Shaping an antibody against a Maritimibacter VOC family protein

The target, a VOC family protein from Maritimibacter sp.: MTTQPLVVWTELPVRDVASAAAFYDAVLGTKTTVDTSGPMPMANIGDMIDGVGCSLFEGTPGAATLAHFAVPALEAATERLTAAGGTVEGDAIEIPVGRFVYAADPDGNRIGLFEAKQAA

The starting antibody Fv: VH: EVQLVESGGGLVQPGGSLRLSCAASGFTFSDSDMHWVRQAPGKGLEWVAYILTFSGKTDYADSVKGRFTISADTSKNTAYLQMNSLRAEDTAVYYCSRLFPFHIGTRVFAYWGQGTLVTVSS VL: DIQMTQSPSSLSASVGDRVTITCRASQAIIDYLAWYQQKPGKAPKLLIYAADRLASGVPSRFSGSGSGTDFTLTISSLQPEDFATYYCQSYYSGYTFGQGTKVEIK

In silico complex, binder last:
Amino acid sequence: MTTQPLVVWTELPVRDVASAAAFYDAVLGTKTTVDTSGPMPMANIGDMIDGVGCSLFEGTPGAATLAHFAVPALEAATERLTAAGGTVEGDAIEIPVGRFVYAADPDGNRIGLFEAKQAA
Amino acid sequence: EVQLVESGGGLVQPGGSLRLSCAASGFTFSDSDMHWVRQAPGKGLEWVAYILTFSGKTDYADSVKGRFTISADTSKNTAYLQMNSLRAEDTAVYYCSRLFPFHIGTRVFAYWGQGTLVTVSS
Amino acid sequence: DIQMTQSPSSLSASVGDRVTITCRASQAIIDYLAWYQQKPGKAPKLLIYAADRLASGVPSRFSGSGSGTDFTLTISSLQPEDFATYYCQSYYSGYTFGQGTKVEIK
């Protein structure tokens, strides 16, 4: 059995991405680039682009961290999620390393389900 | 600084063809979800097409499917819209834009070019 | 496809007025809604994303609210540069724009 991480990415809402990036760099000893090419500043702590990382985005301070859970097959996982009382929120989003969907559990916690791109 | 510059618009007869270009800078073009959105004179905004530059996947509005082809050249940081079999109703200002693909909140059209006018008239 | 209906189609207002524009989705879209401002001859400009969040550089007199199917853009004190056409847009599924609301000077 492989020991793959259950949570493969997180999203953390902060008031100000540049300030938060500086804070986490000081705490973690990382160097983080703030990406301003989108509608809001975003950053991946330590400029991590794969593995288990954390994205900073502008959101409600103190709101819950959003966890992305690894799944081997996105459509099958979303079917099980819906059957178990969860809600799929919008379409799957494709990115270079795979694809994911946002969802809510029965308590209304926002989560992600992530299917990694298969190696060739 | 994000910049998007459309070009290639002009006057064309019905049934004709044009190719629009969108030169992009200020972001990683090879990881992008690039879009064309058009606006007919005095009308609202209509989404036209997208391309995922990292996979080549595309989709089109029903109004242009089969006549328009979106493509990208990552070595030139440029997206293209090949428009064939043009009709009078294709007359519009054509804008390119980018959706940031990572986060749902960034799947909005935050940056727009200035647009390029396509006029389809006899 | 998700249909977006804006109200009103147009309105006349004076500088300093509080202006409210509504947008209704044909199905629930949570908070996946954006608002754009467009002046004649110019590209649209993003104002609000995620229903209630201001894009960078947008004045605080603009605010958004709502979730589910009913959304509102408010300008608390209209300024001369705010006379424009405003569009809502769903990004829950697809890329659907409302038909626009023109705000004109009285």

The site spans strands bearing Trp9, Glu11, Phe57, Leu66 and Tyr102, a loop from Asp35 to Met42, and a stretch from Val88 to Pro96. Antibody residues are labelled HC (heavy chain) or LC (light chain) and numbered sequentially along each chain; unlabelled residues belong to the target. Every structure and binding outcome here is computed, and none is measured. Each round modifies the parent sequence, the best design up to that point.

1. With valine in place of HC Ile104 and arginine in place of LC Tyr92, predicted binding improves. The isoleucine rests against Ile93 and Tyr102, whereas the smaller valine nestles among Glu11, Phe57, Leu66, Tyr102 and Arg110, its backbone hydrogen bonding to Glu11 and Tyr102. The arginine keeps the tyrosine's bond to the Val88 backbone and adds bonds to Glu89 and Asp91. Either substitution could be responsible, and both carry forward.

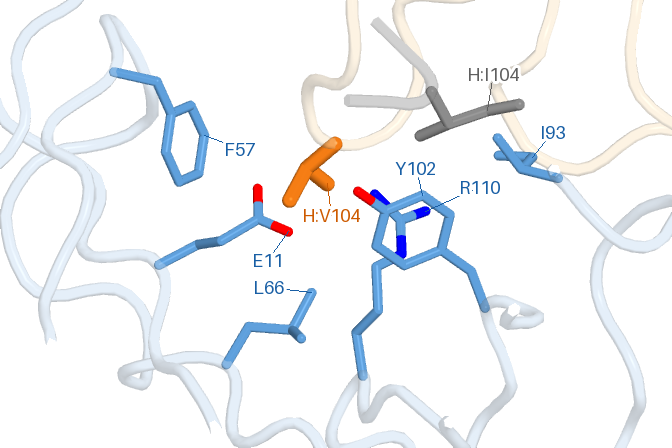
Valine in place of HC Ile104 near Glu11, Phe57 and Tyr102, with the old side chain gray, the new one orange and target residues blue. Each close-up shows one of several predicted models, with close polar atoms joined by dashes; the discussion ignores those that don't recur across predictions.

2. The variant with valine in place of HC Asp31 and tryptophan in place of HC Phe100 is predicted to bind far less avidly than the parent sequence. In the parent, the aspartate touches Pro96 and the phenylalanine lies along Pro39, Met40 and Met42. Tryptophan may be too bulky for that loop, but the variant has no reliable pose to check.

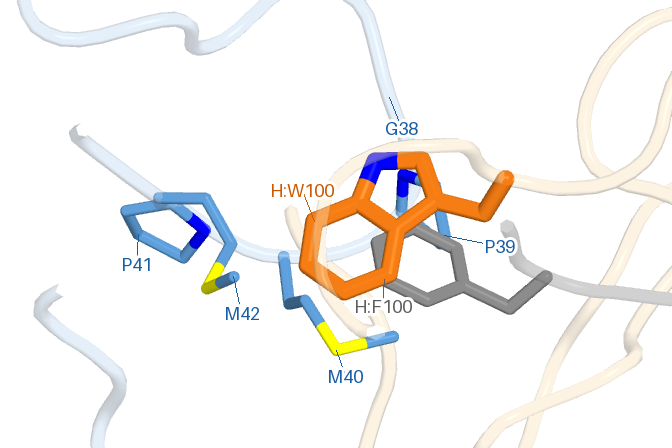
Tryptophan in place of HC Phe100, beside target residues Gly38 to Met42.

3. Valine in place of HC Asp31, paired with proline in place of LC Arg92, likely disfavors complex formation strongly. Proline lacks both the arginine's hydrogen-bonding side chain and a backbone NH, so it could disrupt the bonds to Val88, Glu89 and Asp91. No dependable complex emerges, and the valine may share the blame.

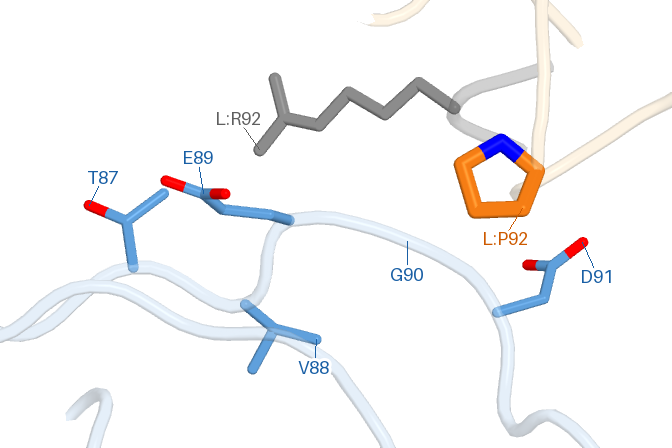
Proline in place of LC Arg92, overlaid on the parent's pose near Val88, Glu89 and Asp91.

4. Threonine in place of HC Asp31 with serine in place of LC Asp31 is likely a major setback. Serine cannot reproduce the LC aspartate's salt bridge to Arg110, and the binding pose becomes uncertain. Replacing HC Asp31, the neighbor of Pro96, has fared badly each time, though always alongside another substitution.

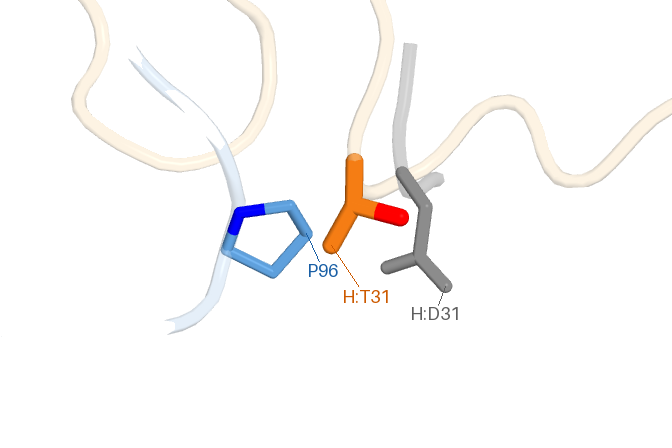
Threonine in place of HC Asp31, overlaid on the parent's pose beside Pro96.

5. With glycine in place of HC Arg107 and lysine in place of LC Tyr32, predicted binding worsens sharply. Glycine removes the side chain that leans on Ile93 and may loosen the loop. Lysine could in principle pair with Glu89, but lacks the ring that lies against it while donating a hydrogen bond. Without a trustworthy pose, these explanations remain tentative.

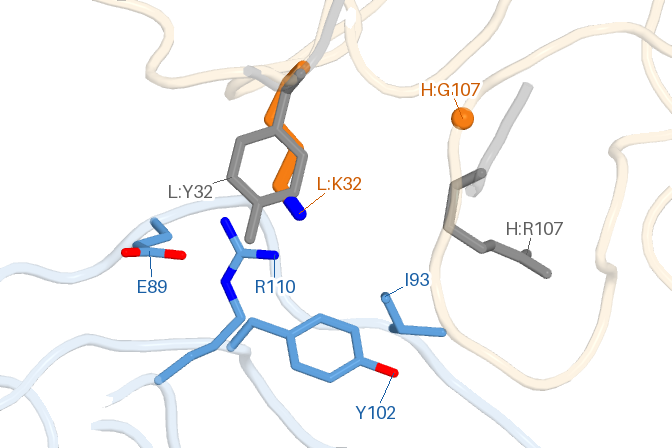
Lysine in place of LC Tyr32 and glycine in place of HC Arg107, overlaid on the parent's pose near Glu89 and Ile93.

6. The variant with aspartate in place of HC Phe54 is expected to bind far less avidly than the parent sequence. The phenylalanine covers Glu94, Ile95 and Pro96, and this substitution alone leaves the antibody without a convincing pose. Aspartate probably both forfeits nonpolar contact and brings a negative charge close to Glu94.

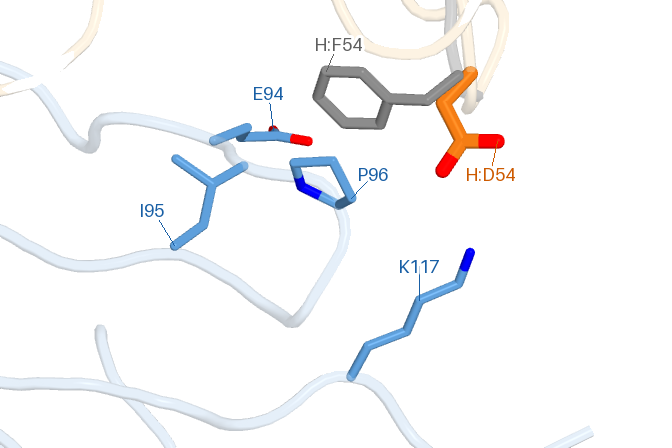
Aspartate in place of HC Phe54, overlaid on the parent's pose near Glu94, Ile95 and Pro96.

7. Proline in place of HC His103, with tyrosine in place of LC Arg92, likely favors complex formation. The histidine touches Phe57, while proline also reaches Met42 and may stiffen the loop. The restored tyrosine retains the bonds to the Val88 and Asp91 backbones, giving up the one to Glu89 but lying across Glu89 and Gly90. Their separate contributions are unknown, and both join the parent sequence.

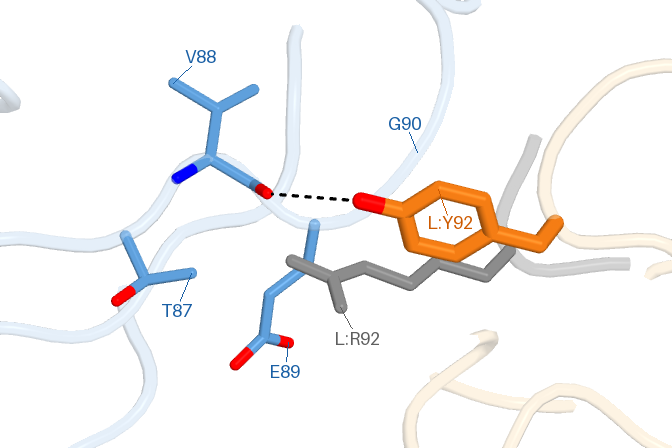
Tyrosine in place of LC Arg92, beside target residues Thr87 to Gly90.

8. Leucine in place of LC Tyr49 is likely an improvement. At this framework position tyrosine meets only Met40, whereas leucine meets Pro39 too, suggesting that a compact aliphatic side chain fits this nonpolar loop better. Elsewhere, HC Phe100 regains contact with Met42, while LC Arg53 loses Gly59 and Thr60. The leucine carries forward.

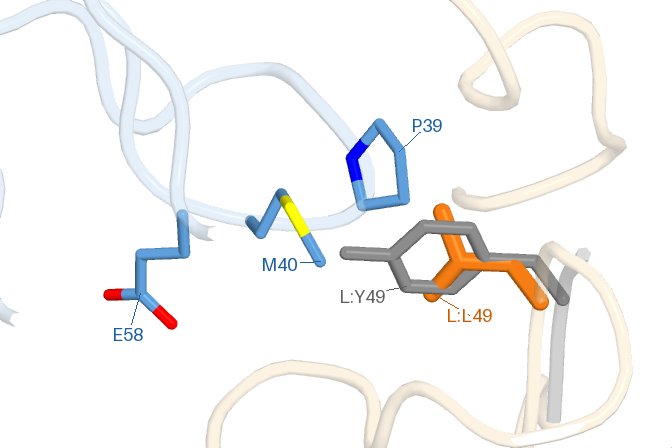
Leucine in place of LC Tyr49, near Pro39, Met40 and Glu58.

9. With leucine in place of HC Val104, predicted binding worsens. The backbone bonds to Glu11 and Tyr102 survive, as does contact with Phe57, but the side chain trades Leu66 and Tyr102 for Arg110. Both residues are hydrophobic, so the difference probably lies in shape, with the shorter valine seating more snugly.

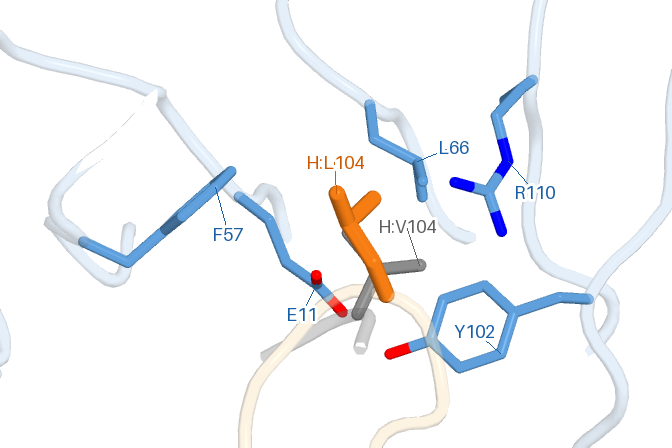
Leucine in place of HC Val104, among Glu11, Phe57, Leu66, Tyr102 and Arg110.

10. The variant with isoleucine in place of HC Met34 and leucine in place of HC Val104 is predicted to bind less avidly than the parent sequence. Neither residue at HC 34 makes lasting contact with the target. The leucine adds a backbone bond to Arg110 but again loses packing against Leu66 and Tyr102, which may be enough to explain the result.

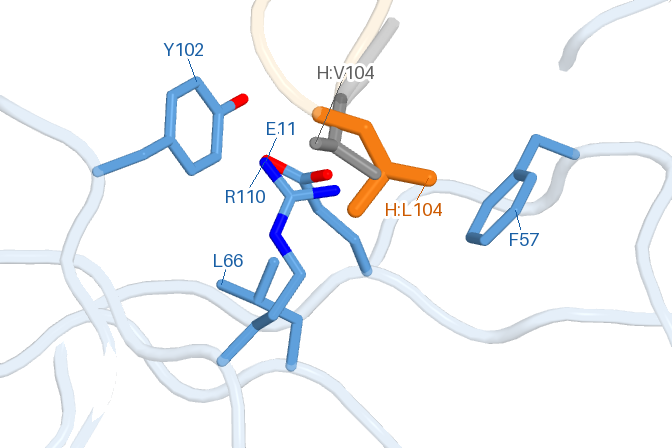
Leucine in place of HC Val104, near Phe57, Leu66, Tyr102 and Arg110.

11. Phenylalanine in place of both HC Arg98 and HC Tyr111 likely disfavors complex formation strongly. The arginine only grazes Ser37, and its replacement makes no consistent contact. Without its hydroxyl, HC 111 loses the bond to the Thr36 backbone; it also leaves Ser37, keeping only Gly38. Distant contacts shift too, including HC Phe54 slipping off Glu94, so the cost may extend beyond one hydrogen bond.

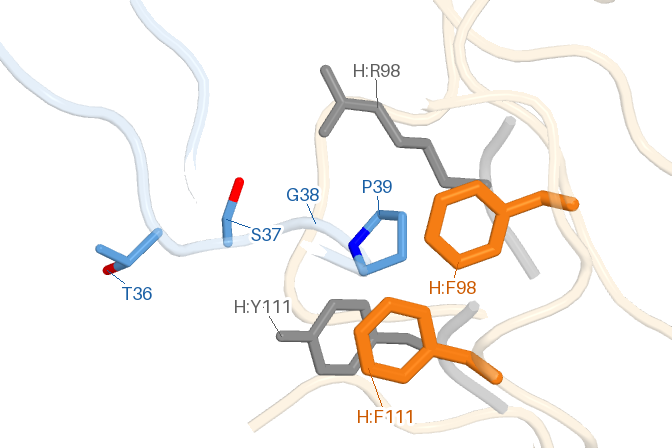
Phenylalanine in place of HC Tyr111 and HC Arg98, beside target residues Thr36 to Pro39.

12. Isoleucine in place of HC Phe102 with histidine in place of LC Leu49 is likely a major setback. The phenylalanine sits against the target's aromatic Trp9 and Phe100, while isoleucine merely brushes Met42. The more polar histidine keeps Met40 but loses Pro39. Both substitutions shed nonpolar contact, and either could account for the drop.

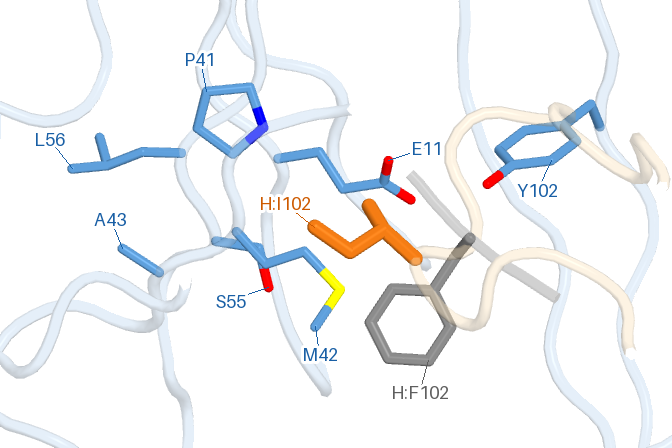
Isoleucine in place of HC Phe102, near Glu11, Pro41 and Met42.

13. With leucine in place of HC Phe100 and tryptophan in place of HC Pro103, predicted binding worsens markedly. Leucine holds Pro39 and Met42 and adds Met40, but releases Ser37 and Gly38. Tryptophan leaves Glu11 and Phe57 for Trp9 and Ser55, and neighboring HC Val104 loses its backbone bond to Glu11. The large ring may be pushing the loop out of position.

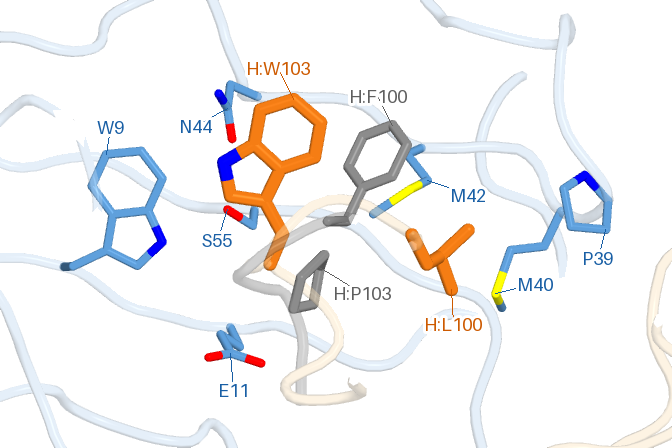
Tryptophan in place of HC Pro103 and leucine in place of HC Phe100, near Trp9, Glu11, Pro39 and Met42.

14. The variant with leucine in place of both HC Phe102 and HC Val104 is expected to bind far less avidly than the parent sequence. HC Leu102 turns from Trp9 and the target's Phe100 toward Met40 and Met42, while HC Leu104 again misses Leu66. The drop exceeds that of HC Leu104 alone, suggesting that the aromatic ring at HC 102 matters.

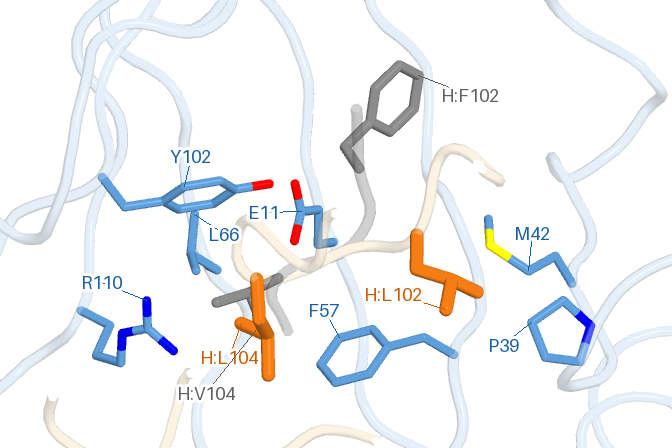
Leucine in place of HC Val104 and HC Phe102, near Met42, Phe57, Leu66 and Tyr102.

15. Glycine in place of HC Phe102, with tyrosine in place of HC Pro103, likely disfavors complex formation strongly. Tyrosine keeps the proline's partners, Glu11, Met42 and Phe57, but glycine abandons Trp9 and the target's Phe100 and scarcely reaches Met42. The missing ring is a plausible cause, as is a floppier loop.

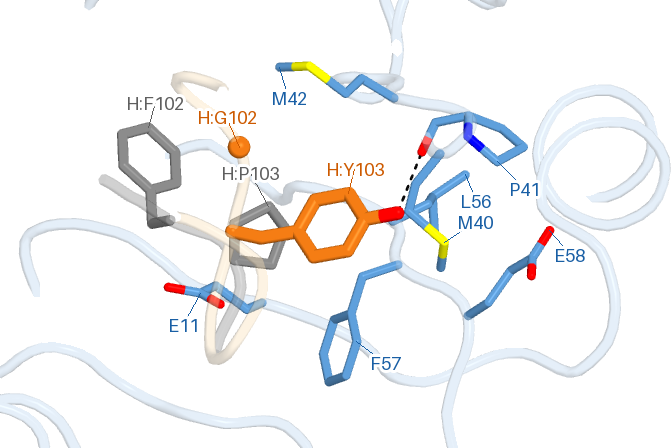
Tyrosine in place of HC Pro103 and glycine in place of HC Phe102, near Glu11, Met42 and Phe57.

16. Glutamate in place of HC Ala110 with glutamine in place of LC Arg53 is likely a setback. Glutamate adds Gly38 to the alanine's contact with Pro39, but puts a charge beside an uncharged part of the loop. The shorter glutamine loses the arginine's hydrogen bond to the Glu58 backbone and only skims the surface. HC Val104 also loses Phe57, and the cause cannot be pinned on either substitution.

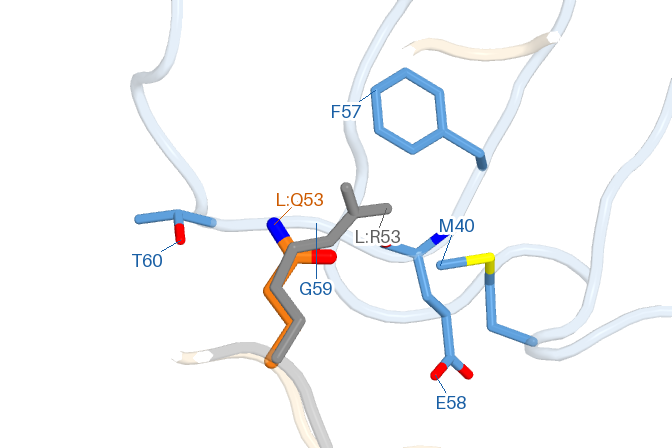
Glutamine in place of LC Arg53, near Met40, Glu58, Gly59 and Thr60.

The best design comes from round 8 and is predicted to bind far better than the start, with a confidently modelled interface. It carries proline in place of HC His103, valine in place of HC Ile104 and leucine in place of LC Tyr49.

Its sequence: VH: EVQLVESGGGLVQPGGSLRLSCAASGFTFSDSDMHWVRQAPGKGLEWVAYILTFSGKTDYADSVKGRFTISADTSKNTAYLQMNSLRAEDTAVYYCSRLFPFPVGTRVFAYWGQGTLVTVSS VL: DIQMTQSPSSLSASVGDRVTITCRASQAIIDYLAWYQQKPGKAPKLLILAADRLASGVPSRFSGSGSGTDFTLTISSLQPEDFATYYCQSYYSGYTFGQGTKVEIK

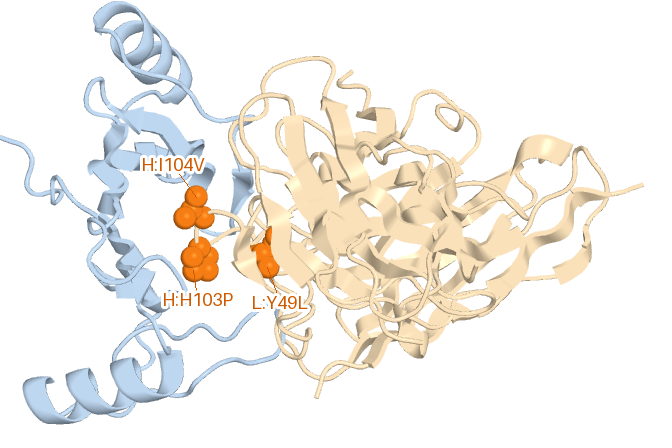
The whole final complex, with the target pale blue, the antibody pale orange and side chains that differ from the start as orange spheres.

For this target, the predictions favor an HC loop with an aromatic ring at 102 against Trp9 and the target's Phe100, a compact proline at 103, and valine at 104, seated by Phe57 and Leu66 with its backbone bonded to Glu11 and Tyr102. Around Pro39, they favor nonpolar cover from HC Phe100 and LC Leu49, while HC Phe54 covers Glu94 to Pro96.

Polar contacts complete the modelled interface: HC Tyr111 to Thr36, LC Asp31 to Arg110, LC Tyr32 to Glu89, LC Arg53 to Glu58 and LC Tyr92 to Val88. These look worth keeping, as do HC Asp31 and HC Arg107, though none is tested alone. The predictions argue most clearly against aspartate at HC 54 and leucine at HC 104, and, from paired substitutions, against removing the ring at HC 102 or crowding HC 100 and HC 103 with larger rings.